A cysteine at the end of a short helix, flanked by loops bearing leucines, a tyrosine and a proline, marks this site on a cytochrome c from Cytophagales. The binder is a helical minibinder of 85 residues. All structures here are predicted, and each verdict on binding is computed from them, not measured.

Target sequence: MNRQTGAWIILVVFFLFACEGEKKKDRFGHLDYRTKIRLRQYLGEGKRLYEIHCANCHQADGAGLARLYPPLKNSDYLLANRQEVICGMRHGQKGEIIVNGIMYNMEMPPIPSITDLEIAEIATYIYTEFADSVHIVTLNDVADIMKNCDTSAK

Starting binder: MSREEEDERLRLINNVANIYHLYFAGFRKSKDPEQRAEIARVIGAMAKRLERQIARGEISPANRELARELLRYAKRLYREAKAAL

Predicted structure:
């Protein structure tokens, strides 16, 4: 085999890798078609509502702000406290919490006039984008959580 | 006004409402000097971000005057926080 034959083999192998590397991965490929459509609808509205209601404090990238507003991205609190996070959108959140080892004690006000569906859409967005949890938070999930929110903790 | 312009308007109002909350619910109530200084810095940074958005033409024409009014208010709260440090 001469040097030209070896160069062809290298180019063909590189071309095959380049083609594979250019295909966009479908983040939601493990979901069925109906679930993917519903998830994308929730993520679209969830992102819009996040930008309106949440991003001015938690930032567009979910990184939080100084020691005043905790991160949502890579948040141990977000992962461990789903019910409290969802309840907080309705009722606000007061008192001290610890997020990734940092104490936060700024009050989070409730989102005025927010509906259970809008909470479900925001929660679907924040867990999918910031916690790598590709999962629809449903209207029924939120309604069930709302029955048990601890509003006595002020 | 388009849906995008309405959403922009809500984001502007909520950003300044957050500055208001930082000042009256945070700064005015905090007894911790380090937290007060941090809140003042954050109010200043939020006001400066809005100022840059206006200067760069990133605010739609429909919301430009509102954004300027909200910036004047944000700057006032920042000056009051700094003066009280």
């Amino acid at each position: 085999m001469n040097r030209q034959t070896g160069a062809w083999i290298i180019l063909v192998v590189f071309f095959l890798f380049a083609c594979e590397g250019e295909k966009k991965k479908d983040r939601f490929g493990h979901l069925d078609y109906r679930t993917k459509i519903r998830l994308r609808q929730y993520l679209g509205e969830g992102k819009r509502l996040y930008e309106i209601h949440c991003a001015n404090c938690h930032q567009a990238d979910g990184a939080g702000l100084a020691r005043l507003y905790p991160p949502l991205k890579n948040s141990d609190y977000l992962l461990a406290n789903r019910q409290e996070v969802i309840c907080g959108m309705r009722h606000g959140q007061k008192g001290e919490i610890i997020v990734n080892g940092i104490m936060y004690n700024m009050e989070m006000p409730p989102i005025p006039s927010i509906t259970d569906l809008e909470i479900a859409e925001i929660a679907t967005y924040i867990y999918t984008e910031f916690a790598d949890s590709v999962h629809i938070v449903t209207l029924n999930d939120v309604a069930d959580i709302m029955k048990n929110c601890d509003t006595s903790a002020k | 006004m388009s849906r995008e312009e309405e959403d922009e308007r809500l984001r502007l109002i909520n950003n300044v409402a957050n500055i208001y909350h930082l000042y009256f619910a945070g700064f005015r109530k905090s007894k911790d000097p380090e937290q007060r200084a941090e809140i003042a810095r954050v109010i200043g940074a939020m006001a400066k971000r809005l100022e840059r958005q206006i200067a760069r033409g990133e605010i739609s024409p429909a919301n430009r005057e509102l954004a300027r009014e909200l910036l004047r208010y944000a700057k006032r709260l920042y000056r009051e926080a700094k003066a009280a440090l």

The binder's first helix runs from the target's Glu45, Arg48 and Ile52, past Asn56 and Cys57, to Tyr69 and Pro109. Its second helix covers the target loop from Leu65 to Leu68 and reaches Asn105. Every swap is made in the binder, and each variant is compared with the parent sequence, the best design up to that point.

The variant N14Q + N18F is predicted to bind more weakly. Binder Asn14 donates a hydrogen bond to the backbone of target Ile52, whereas the longer glutamine only grazes that region. Phe18 gives up the asparagine's hydrogen bond to target Tyr69 but spreads over Asn56, Cys57, Leu65 and Tyr69. Either swap could be responsible.

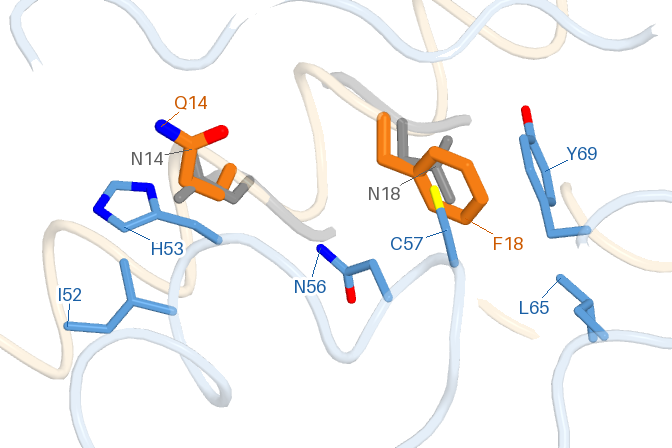
N18F and N14Q near target Ile52, Asn56, Cys57 and Tyr69, with old side chains gray, new ones orange and target residues blue. Here and below, any dashes link polar atoms that lie close in one sampled model; a bond that most other predictions lack is treated as absent in the text.

With N18Y + Q35H, the modelled interface deteriorates sharply. Tyr18 keeps the hydrogen bond to target Tyr69 and adds one to the Glu107 backbone, but His35 cannot reproduce the glutamine's bond to target Asn105. Binder Leu10 and Ile39 also lose their hydrophobic partners, so a new hydrogen bond is no guarantee of a better fit overall.

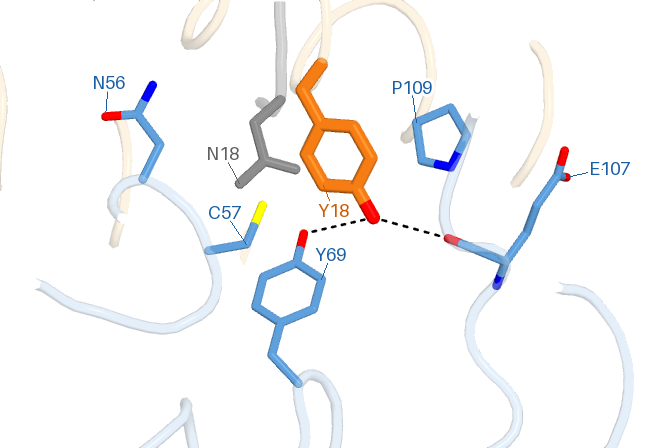
N18Y beside target Cys57, Tyr69, Glu107 and Pro109.

H21L + A25N is predicted to be beneficial. Binder His21 lies against target Glu107 and Pro109, while leucine touches only the proline, whose nonpolar ring plausibly suits it. Asn25 brings a polar group to the edge of Glu107, where alanine had no steady contact. The credit cannot be divided, and both swaps enter the parent sequence.

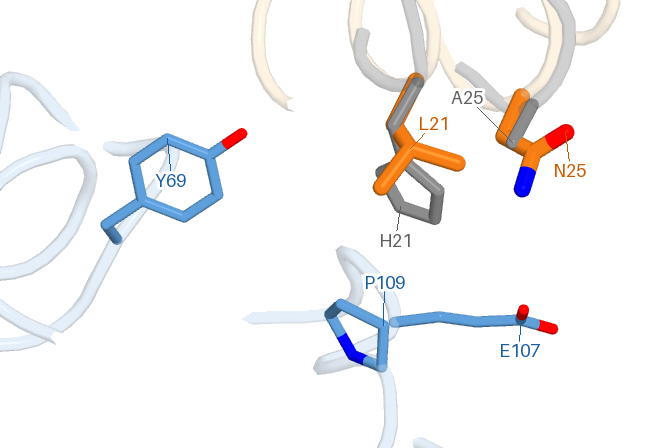
H21L and A25N near target Tyr69, Glu107 and Pro109.

The calculation strongly disfavors N18D + L22V. In the parent sequence, Asn18 hydrogen-bonds to target Tyr69 and the backbone of Asn56; aspartate retains only a contact with Cys57. Val22 still meets Tyr69, as leucine did. A carboxylate cannot donate hydrogen bonds and is costly to bury, which may explain the result.

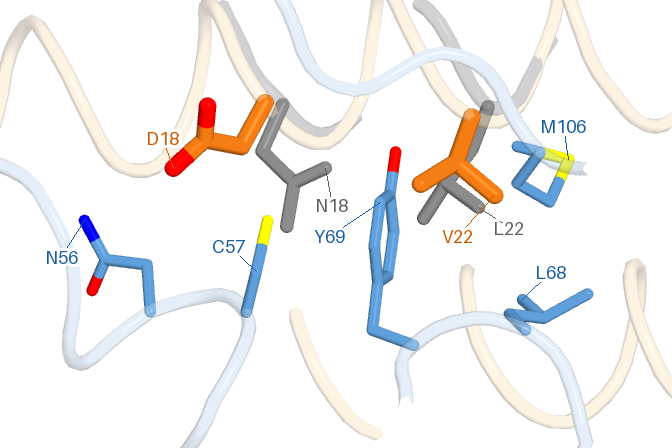
N18D and L22V near target Asn56, Cys57 and Tyr69.

N18D + L22I likewise gives a large predicted loss. Asp18 now finds a hydrogen bond to target Asn56 but again loses Tyr69, which Ile22 continues to touch. In both variants, binder Gln35 lets go of target Asn105. The shared aspartate is the natural suspect, although both also put a beta-branched residue, a poorer helix former, at position 22.

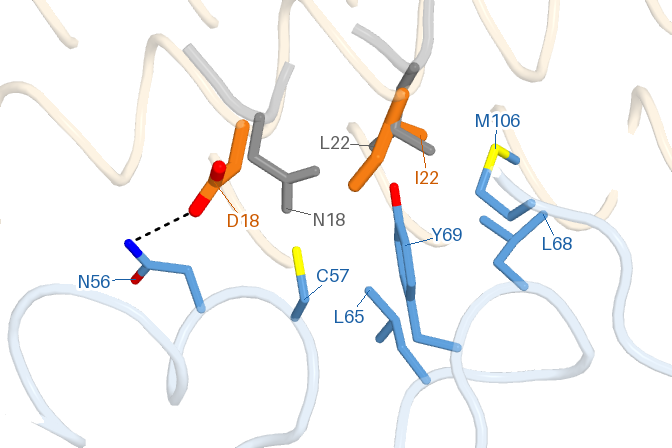
N18D and L22I near target Asn56, Cys57, Leu65 and Tyr69.

R3K + E38A is predicted to be highly deleterious. Lysine loses the salt bridge from binder Arg3 to target Glu45 yet stays near the like charge of Arg48. Alanine gives up Glu38's hydrogen bond to the backbone of target Arg67, along with its contacts to Ala66 and Leu68. Each helix thus loses a polar anchor.

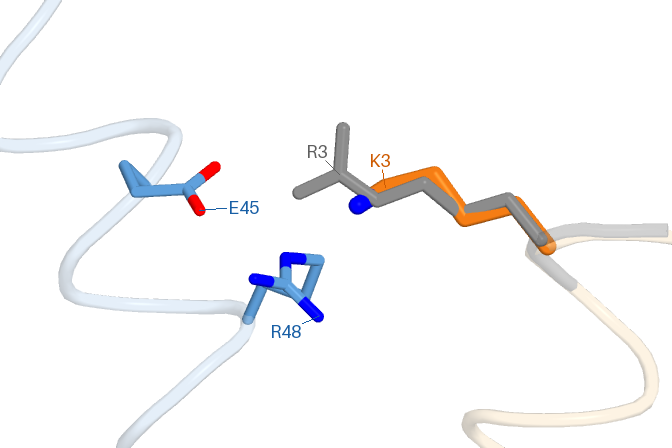
R3K beside target Glu45 and Arg48.

For N18F + Q53R, the predicted effect is neutral. Phe18 exchanges the asparagine's hydrogen bonds for broader contact that includes target Leu65, while binder position 53 makes no steady contact before or after. Binder Asn25 gains a hydrogen bond to target Glu107 and Ile39 reaches Met106, but Leu22 leaves Tyr69. The parent sequence stays as it is.

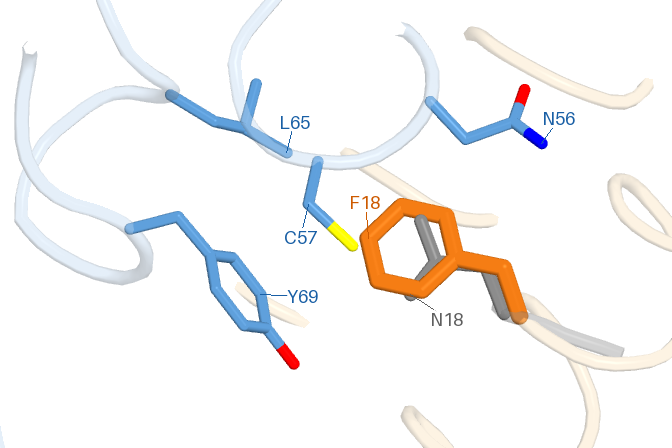
N18F among target Asn56, Cys57, Leu65 and Tyr69.

N18F + E69A is predicted to bind more tightly. The phenyl ring again covers target Asn56, Cys57, Leu65 and Tyr69, a largely nonpolar patch, and the contacts to Glu107 and Met106 reappear. Binder Asn14 gains a backbone hydrogen bond to target Asn56. Binder position 69, on the third helix, has no steady target contact as glutamate or alanine, so the contacts do not readily explain the difference from the previous variant. Both swaps are carried forward.

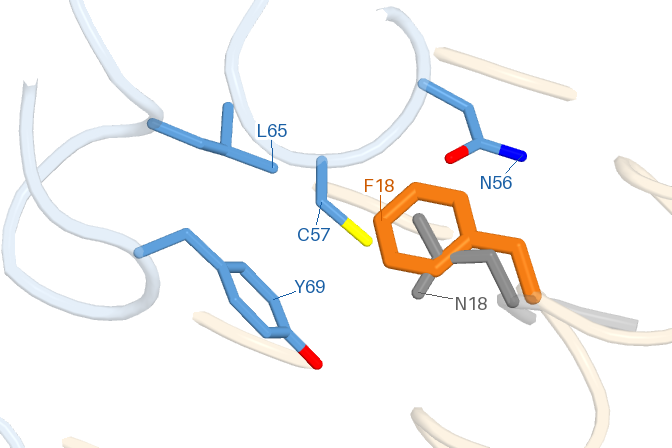
N18F with target Asn56, Cys57, Leu65 and Tyr69 around it.

A large predicted loss follows D7N + N14M. Binder Asp7 forms a salt bridge with target Arg48 and rests against Ile52; the uncharged asparagine holds neither. Met14 touches Ile52 but cannot hydrogen-bond to its backbone. As with glutamine earlier, replacing Asn14 removes that bond, suggesting that the short amide has the appropriate reach.

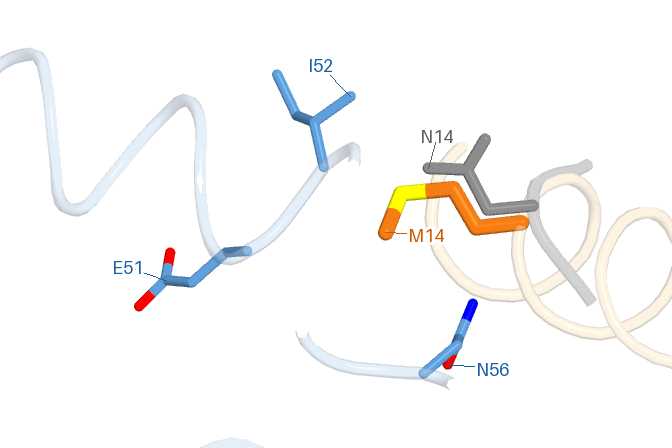
N14M near target Glu51, Ile52 and Asn56, with the old binder laid onto the new pose.

N25H + I39Y is strongly disfavored by the calculation. His25 still hydrogen-bonds to target Glu107, and Tyr39 meets Leu68 and Met106 just as isoleucine does. The losses lie elsewhere, in the bonds from binder Asn14 to target Asn56 and from Gln35 to Asn105. The bulkier side chains may shift the helices slightly.

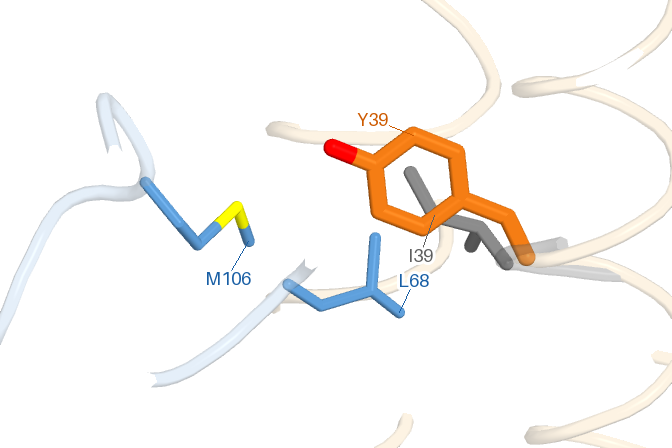
I39Y against target Leu68 and Met106.

R3H + L22Y is predicted to be severely deleterious, and the binder can no longer be placed with confidence. In the parent sequence, Arg3 pairs with target Glu45, and Leu22 lightly brushes Leu68, Tyr69 and Met106. Histidine is shorter and mostly uncharged, and tyrosine might crowd the loops, but so uncertain a model supports no firm explanation.

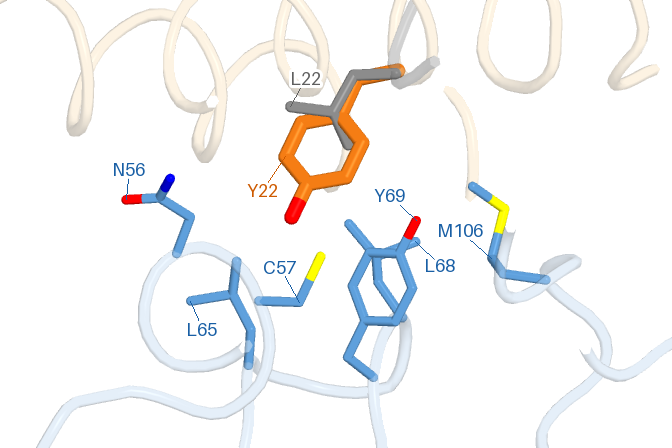
L22Y near target Leu68, Tyr69 and Met106.

The modelled interface improves with N15G + I19V. Position 15 only skims target Asn56 as either residue, and position 19 has no steady target contact. Target Tyr69 changes partners, from binder Phe18 to Leu22. Smaller side chains may let the helix settle differently, though the contacts offer little explanation. Both swaps join the parent sequence.

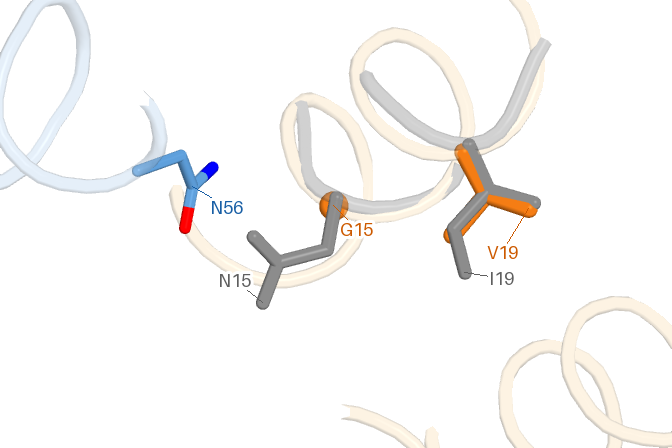
N15G and I19V near target Asn56.

F18M + L21P is predicted to bind far more weakly. Met18 keeps target Asn56 and Cys57 but trades Leu65 for Tyr69. Pro21 loses leucine's contact with target Pro109, and the binder's contacts with Glu107 and Met106 disappear too. Proline lacks the backbone NH that a helix needs, so distortion of the first helix is a likely contributor.

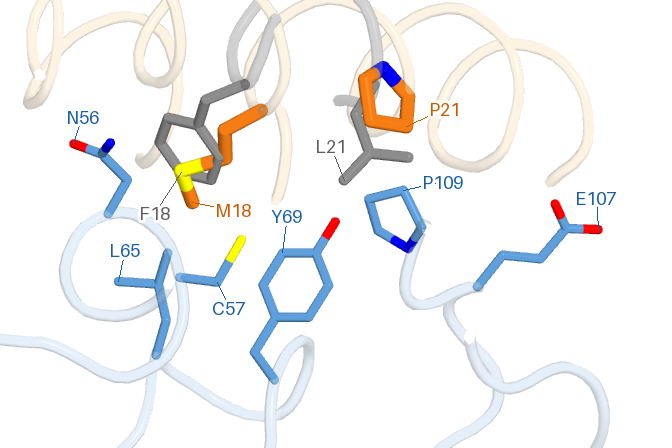
F18M and L21P near target Cys57, Leu65, Tyr69 and Pro109.

L10Q + E38K brings a predicted loss. Gln10 still lies against target Ile52, though it is a more polar partner than leucine. Lys38 keeps only Ala66, losing target Leu68 and the hydrogen bond to the Arg67 backbone. Like alanine before it, lysine cannot accept a hydrogen bond, which may be what this loop requires.

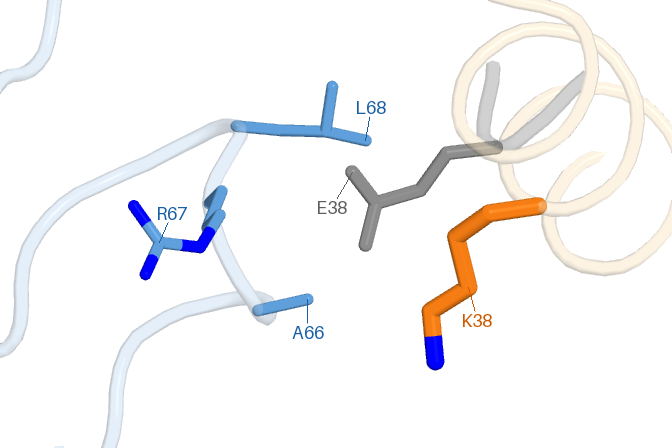
E38K beside target Ala66, Arg67 and Leu68.

With D7Y + I39M, predicted binding falls steeply. Tyr7 touches target Arg48 and Ile52 and hydrogen-bonds to Glu45, but the salt bridge is gone. Met39 retains isoleucine's partners, target Leu68 and Met106, while the nearby bonds to Asn105 and Glu107 are lost.

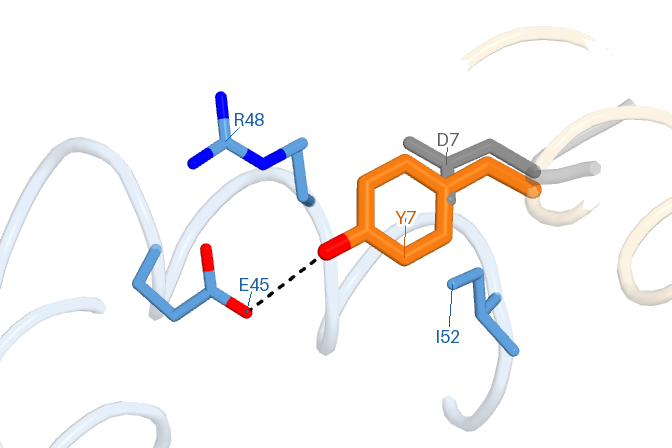
D7Y near target Glu45, Arg48 and Ile52.

D7T + I39F is also heavily disfavored by the calculation. Thr7 offers target Arg48 a hydrogen bond in place of the salt bridge. Phe39 contacts Leu68 and Met106, but the binder loses Asn105, Glu107 and Pro109. Every replacement of Asp7 has removed the charge pair, and every replacement of Ile39 has coincided with loss of the Asn105 bond. Charge probably matters at the first position and shape at the second, though neither is tested alone.

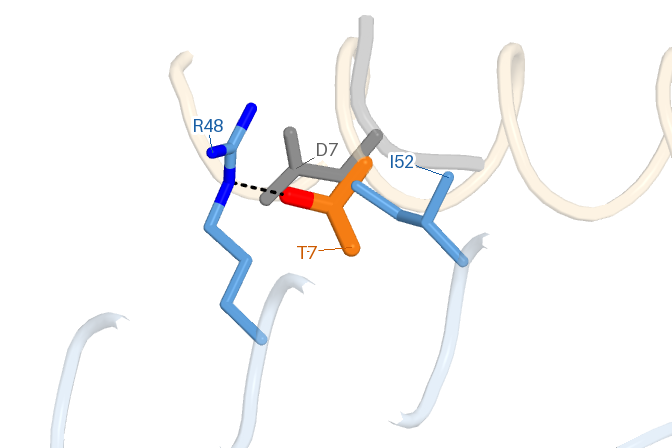
D7T beside target Arg48 and Ile52.

G26F + V42T produces a large predicted loss. Where glycine scarcely reaches target Met106, Phe26 presses against both Met106 and Tyr69. Binder Leu21, Leu22 and Asn25 all lose their contacts, as though the ring wedges the helix away. Meanwhile Thr42 brings a hydroxyl to a nonpolar spot, keeping target Leu65 but losing Leu68.

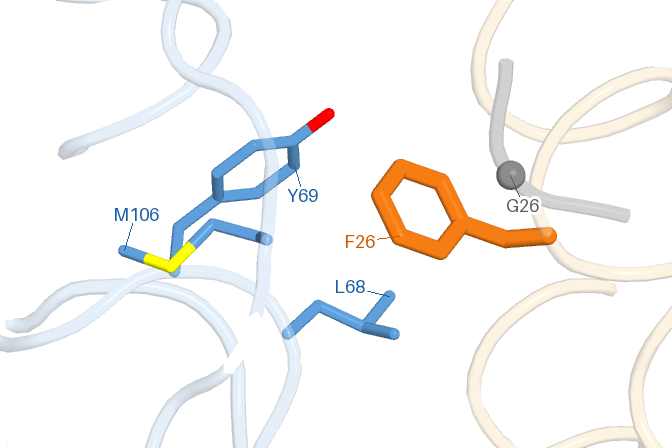
G26F near target Leu68, Tyr69 and Met106.

The best design therefore carries N15G + N18F + I19V + H21L + A25N + E69A. Its modelled interface is confident, and it is predicted to bind much more tightly than the starting design.

Final binder: MSREEEDERLRLINGVAFVYLLYFNGFRKSKDPEQRAEIARVIGAMAKRLERQIARGEISPANRELARALLRYAKRLYREAKAAL

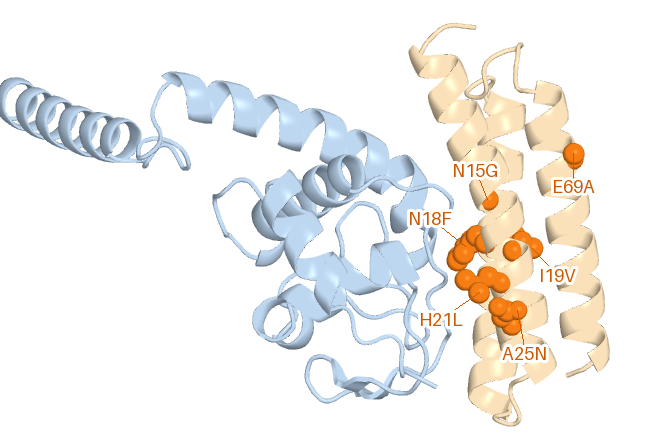
The whole final complex, with the target pale blue, the binder pale orange and side chains that differ from the start shown as orange spheres.

The predictions favor a binder with a nonpolar center held between polar anchors, although paired swaps leave each position's share uncertain. At one end of the first helix, Arg3 and Asp7 complement target Glu45 and Arg48, Leu10 and Arg11 cover Ile52, and the short amide of Asn14 bonds to its backbone. In the center, Phe18 can cover target Asn56, Cys57 and Leu65, with a benefit that depends on the accompanying swap, and small residues are accommodated at positions 15 and 19. Farther along, Leu21 and Leu22 meet target Pro109 and Tyr69, and Asn25 bonds to Glu107. On the second helix, the calculation favors keeping Gln35 for target Asn105, Glu38 for the Arg67 backbone, and the compact hydrophobes Ile39 and Val42 for Leu65, Leu68 and Met106.

The disfavored variants suggest avoiding broken salt bridges, aspartate at position 18, proline within the first helix, a polar group at 42, and aromatic bulk at 22, 26 or 39, where a larger side chain may cost its neighbors their contacts.